# Substitutions in a minibinder against a DOMON-like protein

The target was a DOMON-like domain-containing protein from Acetobacteraceae. The site comprised several strands and neighbouring loops, presenting a mixture of hydrophobic, polar and charged side chains.

Target sequence: MIPSTKPSINGTWAIERQLSSWSNDLFPRESMDLCVSLRIENGNLFYHSVNRTNPDAPPSHFRFDIPLDNRSHPFTGSQRFDHLRGRLLPDGALEILKLKDSAVVLAEIWRRDSDHLLFRWGVSCSAPRGPKAYTEYFSAIDPNGARSHAASF

Starting binder, 67 residues: MTLEEVKARMAEIKAEAAKLFDIEFYPFFSLIKKIDGLTHDEASEKIDDLDDEYKELKALKKELEAQ

Backbone model:
């Protein structure tokens, strides 16, 4: 991809578990199956993830929609956090903070790593035994997930 | 412990941990809809306890396999 404008993180992305790392040995890295849809329009982020890591359970869906105004917005779809805050950084990276009781419990940076890869670096700040970090790489996929690489959403 | 007992316990730990993970919000986020009554901190402590035991068993497994 040749950017005539700033590179976009918009798209549907599948995790590349061989490129990714997680600090906990029990993390199910061999079966990790995560797709993320990101869309930034008019200063709003639309986020939707589908986690299929446990094949014996229904896929886990997680969605949110926030303005990227660096202000805390209420969120009711999780028991881990009650607010979200997001912004675009000057280099085009996306910063997302997840907050509980006004304290950051999870911080994430999303950025393009290359023409083909999206990168997420995250830190869980609320763990009782100290912060946990992860680095995840994703490759672009068809928005419908089952089709060839023909372009469309 | 025998090698087979170590492997069996490691498999039990992985299965239990899988029920505690919400992969979207790791590593230690709540799986509350799978385990009623646990707070996020309690689930995180439980996962960390399992991870500690798993690391010990992993080291023992390597030692037993080298005999």
């Amino acid at each position: 991809m040749i950017p005539s404008t700033k590179p976009s993180i918009n798209g549907t992305w599948a995790i590349e578990r061989q490129l990714s790392s997680w600090s906990n040995d029990l993390f199910p890295r061999e079966s990790m199956d995560l797709c993320v849809s990101l869309r930034i329009e008019n200063g709003n982020l639309f986020y939707h993830s589908v986690n299929r890591t446990n094949p014996d359970a229904p896929p886990s869906h997680f969605r949110f929609d926030i303005p990227l105004d660096n202000r805390s917005h209420p969120f009711t779809g999780s028991q881990r956090f009650d607010h979200l805050r997001g912004r675009l950084l000057p280099d085009g990276a996306l910063e997302i903070l997840k907050l509980k009781d006004s304290a950051v419990v999870l911080a994430e940076i999303w950025r393009r790593d290359s023409d083909h890869l999206l990168f997420r670096w995250g830190v869980s700040c609320s763990a009782p035994r100290g912060p946990k970090a992860y680095t995840e790489y994703f490759s672009a996929i068809d928005p419908n997930g089952a089709r060839s690489h023909a372009a469309s959403f | 412990m025998t090698l087979e007992e170590v492997k069996a316990r490691m498999a039990e730990i992985k299965a239990e941990a899988a029920k505690l993970f919400d992969i979207e919000f790791y590593p230690f986020f709540s799986l509350i809809k799978k385990i009623d009554g646990l707070t996020h901190d309690e689930a995180s402590e439980k996962i960390d306890d399992l991870d500690d035991e798993y690391k010990e068993l992993k080291a023992l497994k390597k030692e037993l396999e080298a005999q």

All structures and outcomes here were computed, and none was checked by experiment.

The binder had two helices joined by a loop. Initially, its first helix lay against the target loop spanning Asn24 to Pro28, while the second reached both that loop and target Arg80, Pro128, Arg129 and Lys132. Each mutant was made from, and compared with, the best binder so far, called the working design.

## Pro27Leu/Ser30Thr

Neither Pro27, late in the binder's first helix, nor Ser30, in the following loop, touched the target consistently. Predicted affinity after the two substitutions turned out far higher, and this mutant became the working design.

The pose shifted. The backbones of Leu27 and Thr30 hydrogen-bonded to target Gln79, while binder Phe28 made a backbone hydrogen bond to target Ser78 and packed against Arg80 and Lys98. Binder Lys55 lost its salt bridge to target Asp25. Removing proline frees an amide and relaxes the backbone, which may have allowed this pairing, but neither substitution was tested alone.

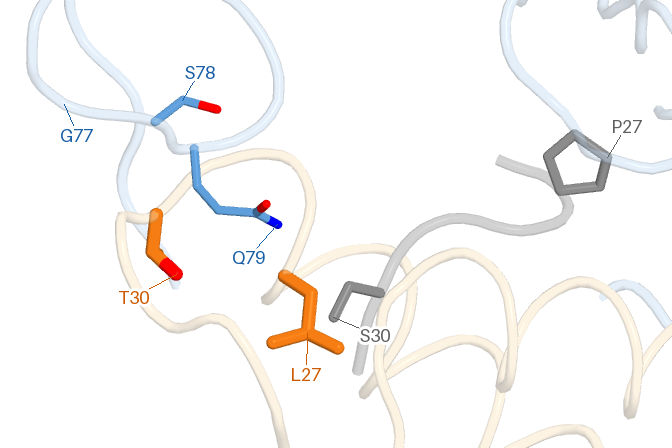
Pro27Leu/Ser30Thr near target Gly77, Ser78 and Gln79, with the old binder laid onto the new pose, old side chains gray, new ones orange and target residues blue. Throughout, dashed lines are the polar contacts of just the one model drawn; only those that persist from model to model count as bonds in the text.

## Leu27Lys/Asp51Gly

Leu27 made a backbone hydrogen bond to target Gln79. Asp51, in the second helix, packed against target Asn24 and Leu26 and hydrogen-bonded to the backbone of Asp25, despite their like charges. Relative to the working design, the pair sharply lowered predicted affinity.

No reliable pose emerged. Glycine would forfeit the aspartate's side-chain contacts and could loosen the helix, though Lys27 may also have contributed.

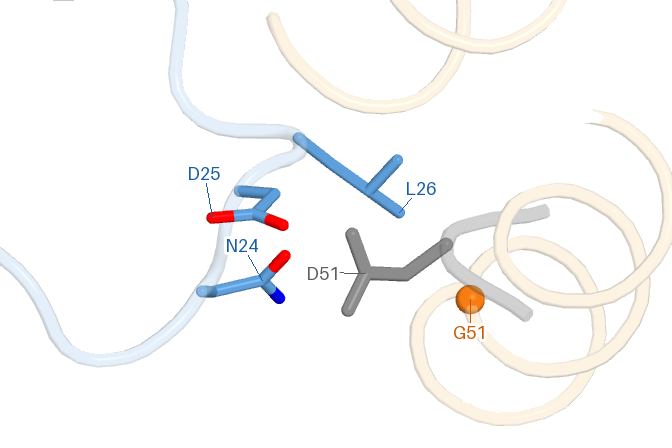
Asp51Gly beside target Asn24, Asp25 and Leu26.

## Asp49Thr

Asp49, in the second helix, formed a salt bridge with target Arg129. With threonine there, modelled binding held steady, and the working design was retained.

Thr49 hydrogen-bonded to the same arginine. A neutral partner apparently sufficed, perhaps because binder Glu45 and Asp52 already supplied negative charge nearby.

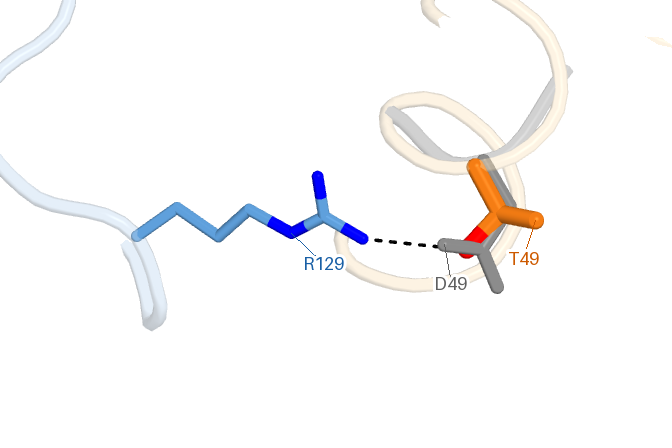
Asp49Thr beside target Arg129.

## Leu27Val/His40Phe

Leu27 was hydrogen-bonded through its backbone to target Gln79, and His40, in the second helix, both packed against and hydrogen-bonded to target Arg80. Computationally, this mutant bound much less favorably than the working design.

Val27 lost the bond to Gln79 and only grazed Arg80. Phe40 still packed against Arg80 but made no hydrogen bond, and binder Phe28 lost contact with target Lys98. Valine's branching near the backbone may have disturbed the local geometry, or the missing histidine bond may have mattered more.

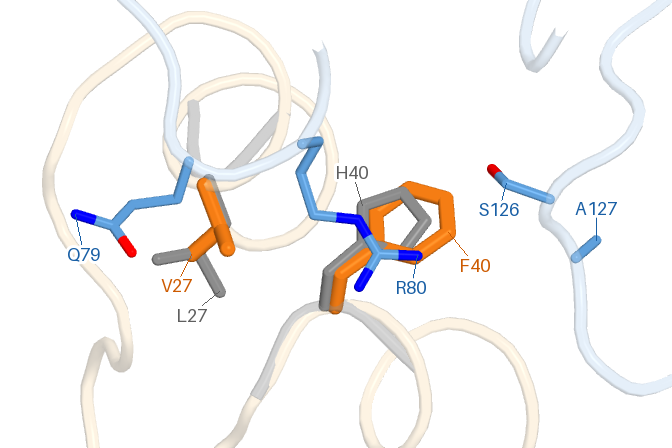
Leu27Val/His40Phe with target Gln79, Arg80, Ser126 and Ala127.

## Ala17Leu/Phe29Ile/Ser44Pro/Lys55Val

In the first helix, Ala17 packed against target Leu26, and Phe29 against target Phe62 and Phe81. In the second, Ser44 rested on target Pro128 and Lys55 brushed Asp25. Predicted affinity for this mutant was far lower.

It could not be placed on the target with confidence. A proline within the second helix is an obvious suspect, although losing the aromatic ring at 29 or crowding position 17 could also have hurt.

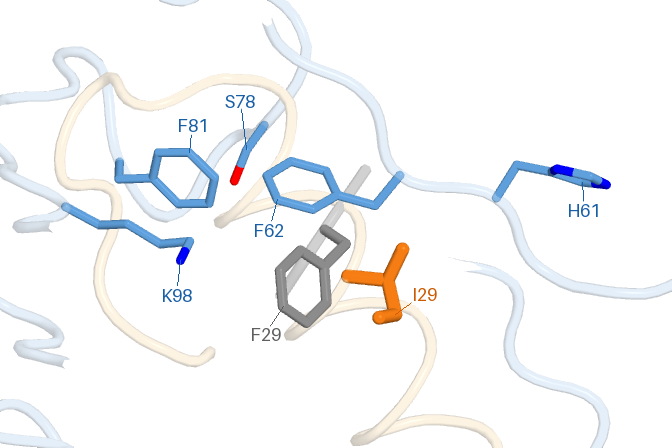
Phe29Ile near target Phe62, Phe81 and Lys98, with the mutant laid onto the earlier design's pose.

## Lys14Ile/Glu45Trp/Asp51Trp/Lys58Tyr

Lys14 and Lys58 made only glancing contact with target Leu26 and Asp25, respectively. Glu45 formed a salt bridge with target Arg129, and Asp51 sat against the target's Asn24 to Leu26 stretch. These substitutions greatly reduced the expected affinity.

The pose was again uncertain. Tryptophan may be too bulky where Asp51 met the target backbone, but with four charged residues replaced together, the cause could not be assigned.

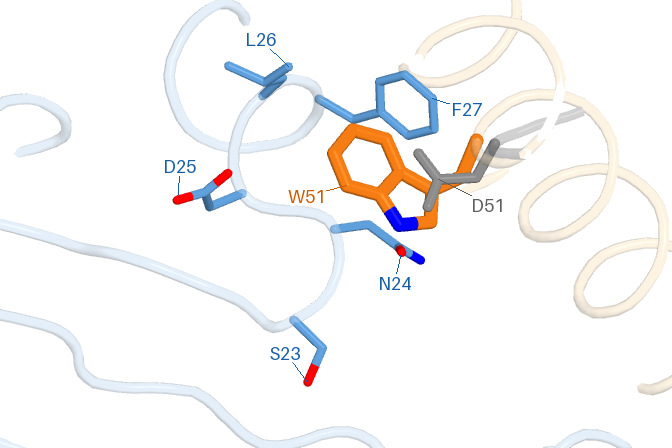
Asp51Trp beside the target loop from Ser23 to Phe27.

## Phe29Tyr

Phe29 packed against the target's aromatic pair, Phe62 and Phe81. With tyrosine in its place, predicted binding stayed about level, and the substitution was not adopted.

Tyr29 kept both aromatic contacts and also packed against and hydrogen-bonded to target Lys98. The new bond may have done little more than repay the cost of taking the hydroxyl out of water.

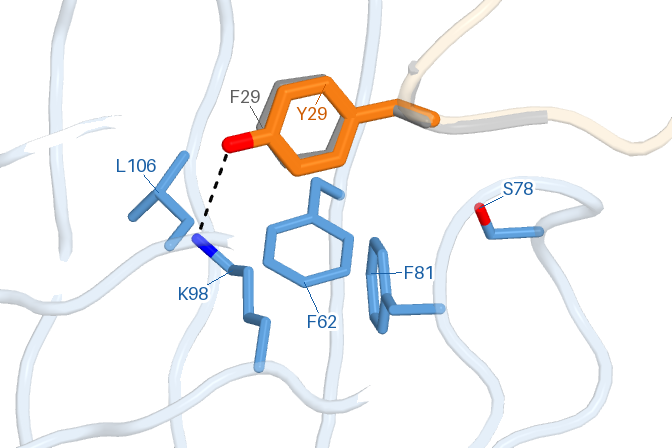
Phe29Tyr among target Phe62, Phe81, Lys98 and Leu106.

## Ile23Lys/Phe29Tyr/Ala43Val/Glu45Ile

Ile23 and Ala43, one in each helix, had no persistent target contacts. Phe29 lay against target Phe62 and Phe81, and Glu45 paired with target Arg129. In the computation, this mutant bound more favorably, and it became the working design.

Lys23 and Val43 still made no steady contact. Tyr29 kept its aromatic packing and hydrogen-bonded to target Lys98, while Ile45 packed against target Pro128. Binder Asp51 gained a hydrogen bond to target Asn24, and binder Asp52 lost its salt bridge to Arg129. Since Phe29Tyr alone had been neutral, the gain presumably needed at least one other substitution. Isoleucine against the nonpolar proline ring is a plausible contributor, but it was not isolated.

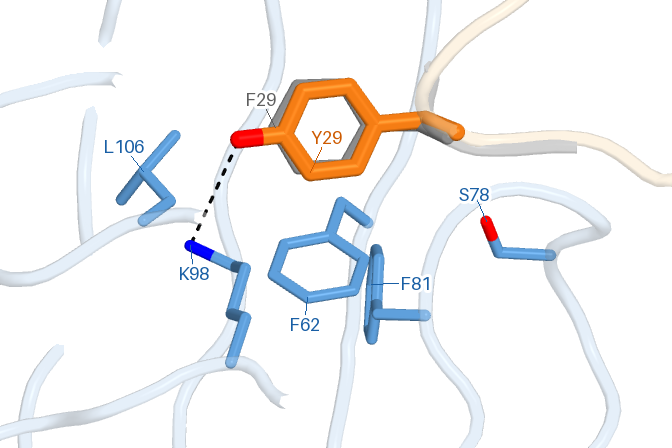
Phe29Tyr, as part of the combined mutant, among target Phe62, Phe81, Lys98 and Leu106.

## Phe21Thr/Ile47Asp

Phe21, in the first helix, packed against target Asn24, Leu26, Phe27 and Pro28, while Ile47, in the second, lightly touched Asn24 and Leu26. Predicted affinity following these substitutions turned out much lower.

There was no dependable pose. Threonine would cover far less of this largely hydrophobic patch, and aspartate would put a charge at its edge, so both could have been costly.

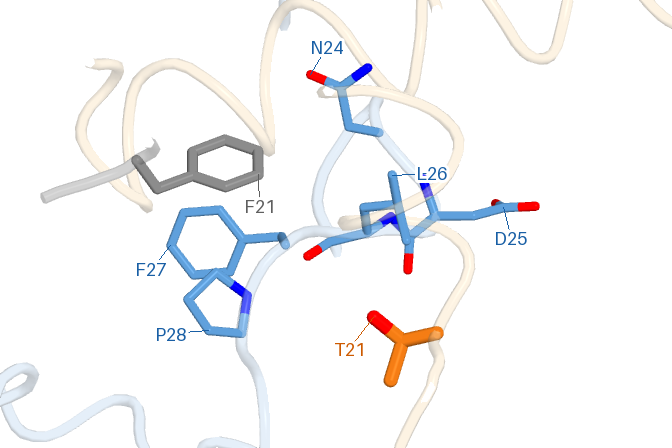
Phe21Thr beside target Asn24 to Pro28, with the mutant laid onto the earlier design's pose.

## Asp49Thr with Ile45 present

Asp49 still formed a salt bridge with target Arg129, but Glu45 was now gone and Asp52 had disengaged. Against this baseline, threonine raised predicted affinity, and the mutant became the working design.

Thr49 made only slight contact with Arg129, and binder Asp52 recovered its salt bridge to that residue. Removing a competing carboxylate may have let the arginine settle on Asp52. That would also explain the earlier neutral result, when the Asp52 bridge was already in place.

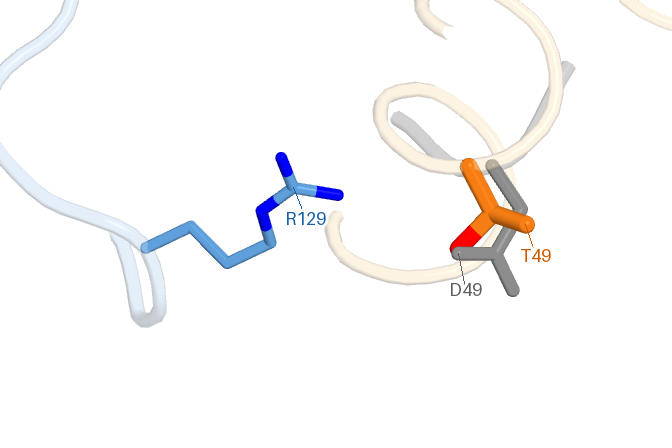
Asp49Thr beside target Arg129, in the background containing Ile45.

## Phe21Val

Phe21 covered target Asn24, Leu26, Phe27 and Pro28. With valine there, modelled binding deteriorated sharply.

Val21 reached only Pro28. Binder Asp51 lost its hydrogen bond to target Asn24 and sat close to the like-charged Asp25. Salt bridges from binder Lys14 to target Glu30 and from binder Lys55 to target Asp25 did not compensate. This single substitution suggests that position 21 needs the breadth of a ring as well as hydrophobicity, consistent with the threonine mutant.

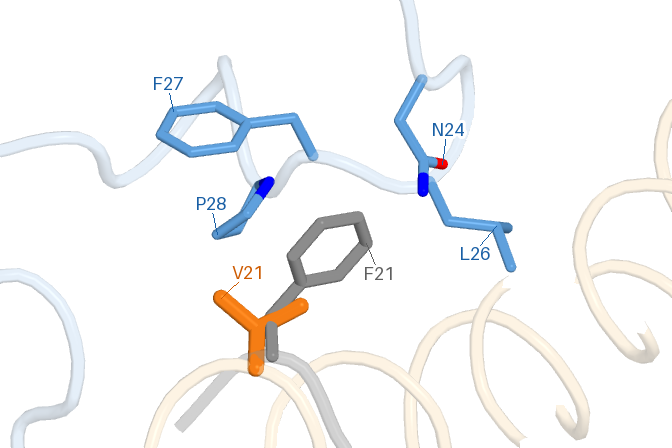
Phe21Val beside target Asn24, Leu26, Phe27 and Pro28.

## Ile32Glu/Lys55Arg

Ile32, in the binder's loop, just touched target Gln79, and Lys55 packed against target Asp25. Computationally, this mutant bound comparably to the working design, which stayed in place.

Glu32 remained marginal. Arg55 kept the packing and added a salt bridge to Asp25 and a hydrogen bond to the backbone of target Ser23, while binder Phe28 packed against target Lys98. These contacts brought no net benefit, possibly because polar pairs at an interface's edge compete with water.

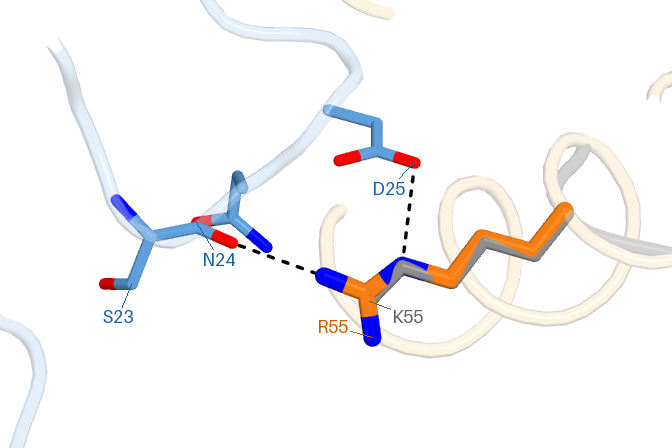
Lys55Arg beside target Ser23, Asn24 and Asp25.

## Ala17Ser/Phe21Pro/Phe25Leu/Leu31Phe

Ala17 and Phe21 both packed against the target loop containing Leu26. Phe25, further along the first helix, rested on target Asn51 and Ser60, and Leu31, in the loop, on target Gly77 and Ser78. Predicted affinity proved far lower for this mutant.

No trustworthy pose was found. Proline at 21 would remove the ring that valine had failed to replace and could also distort the helix. That might suffice, so little can be concluded about the other substitutions.

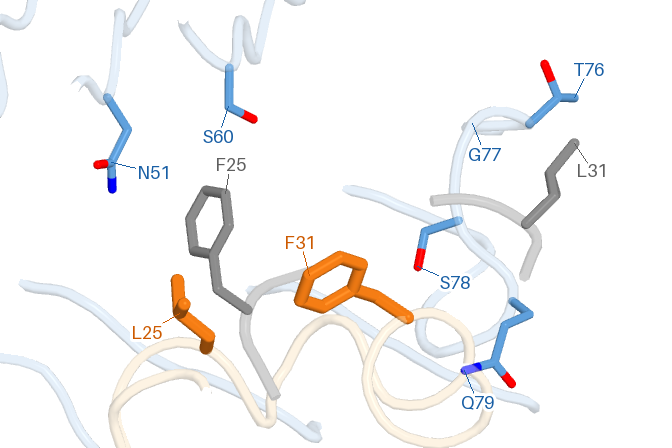
Phe25Leu/Leu31Phe near target Asn51, Ser60, Gly77 and Ser78, with the mutant laid onto the earlier design's pose.

## Leu31Phe/Ile32Leu/Ile47Thr/Tyr54Thr

Leu31 packed against target Gly77 and Ser78, and Ile32 grazed Gln79. In the second helix, Ile47 skimmed target Asn24, Leu26 and Lys132, while Tyr54 lay on Asp25 and Leu26. Together, the substitutions cut expected affinity steeply.

The mutant's placement was unreliable. The threonines may have stripped hydrophobic cover from target Leu26 and weakened the helix, or Phe31 may have fitted poorly against the target backbone.

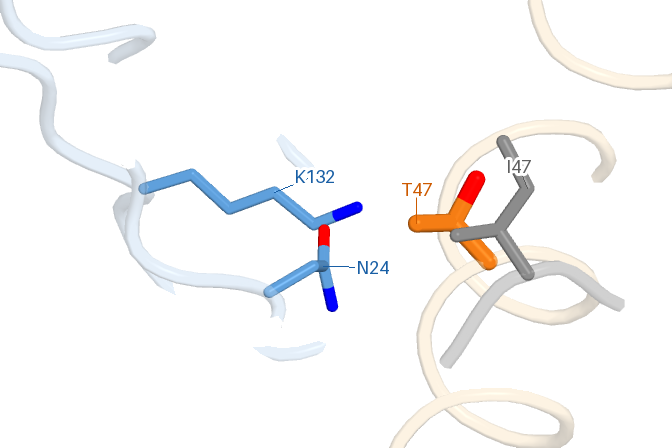
Ile47Thr near target Asn24 and Lys132, with the mutant laid onto the earlier design's pose.

## Phe25Leu/Asp51Leu

Phe25 packed against target Asn51 and Ser60. Binder Asp51 now hydrogen-bonded to target Asn24 and to the backbones of Asp25 and Leu26. With both replaced by leucine, modelled binding fell far below that of the working design.

No convincing pose resulted. Like glycine and tryptophan, leucine cannot reproduce a carboxylate's hydrogen bonds, which suggests a common explanation at position 51. Each of those mutants carried other substitutions, however, and here losing the Phe25 ring could also have mattered.

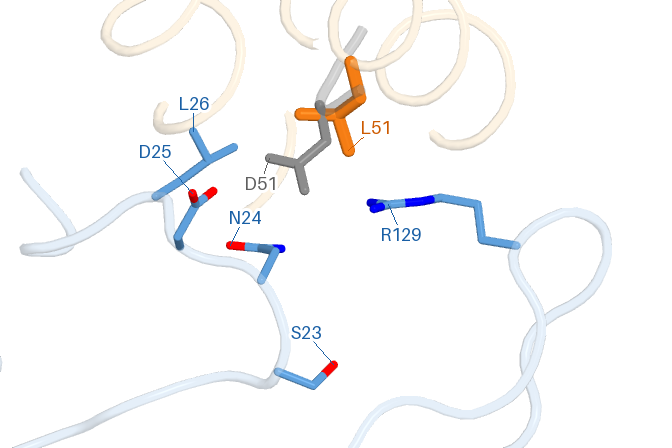
Asp51Leu beside target Ser23 to Leu26 and Arg129.

## Tyr29Asn

Tyr29 packed against target Phe62 and Phe81 and hydrogen-bonded to Lys98. The asparagine mutant was computed to bind less favorably and was not kept.

Asn29 preserved the Lys98 bond and the Phe62 contact but lost Phe81. Binder Ala18 gained packing on target Pro28, and binder Leu31 a backbone hydrogen bond with target Gly77, without making up the difference. Given that phenylalanine and tyrosine had performed alike, the ring probably mattered more than the hydrogen bond.

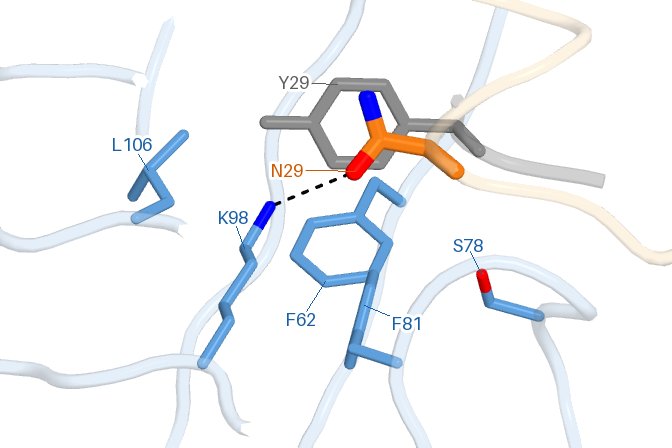
Tyr29Asn among target Phe62, Phe81, Lys98 and Leu106.

## The resulting design

The best design carried Ile23Lys/Pro27Leu/Phe29Tyr/Ser30Thr/Ala43Val/Glu45Ile/Asp49Thr. Its interface was modelled with confidence, and its predicted binding was far better than that of the starting binder.

Final sequence: MTLEEVKARMAEIKAEAAKLFDKEFYLFYTLIKKIDGLTHDEVSIKIDTLDDEYKELKALKKELEAQ

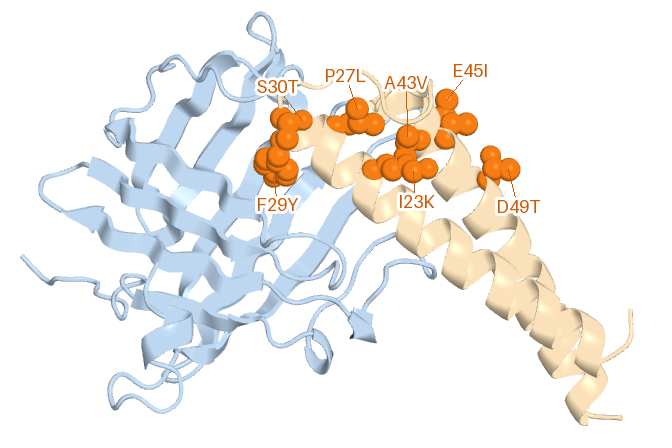
The whole final complex, with the target pale blue, the binder pale orange and side chains that differ from the start shown as orange spheres.

## What this target wants

The predictions favored aromatic rings at two binder positions: phenylalanine at 21, across target Leu26, Phe27 and Pro28, and phenylalanine or tyrosine at 29, against target Phe62 and Phe81. Single substitutions supported both. They also favored Leu27 and Thr30 as a pair, in a segment whose backbone bonded to target Ser78 and Gln79, with Phe28 packed against target Arg80, Phe81 and Leu106.

Along the second helix, the preferred arrangement had Asp51 hydrogen-bonded to the target's Asn24 to Leu26 stretch, His40 at target Arg80, Ile45 on Pro128 and Asp48 at Lys132. Asp52 paired with target Arg129, with a neutral threonine nearby at 49. Binder Phe25, Leu31 and Tyr54 supplied further packing. Apart from Thr49, none of these was tested alone.

The predictions argued against small side chains at 21 or 29 and, less directly, against prolines within the helices or losing the carboxylate at 51. Extra polar contacts at the periphery brought no clear predicted gain and did not make up for lost aromatic packing.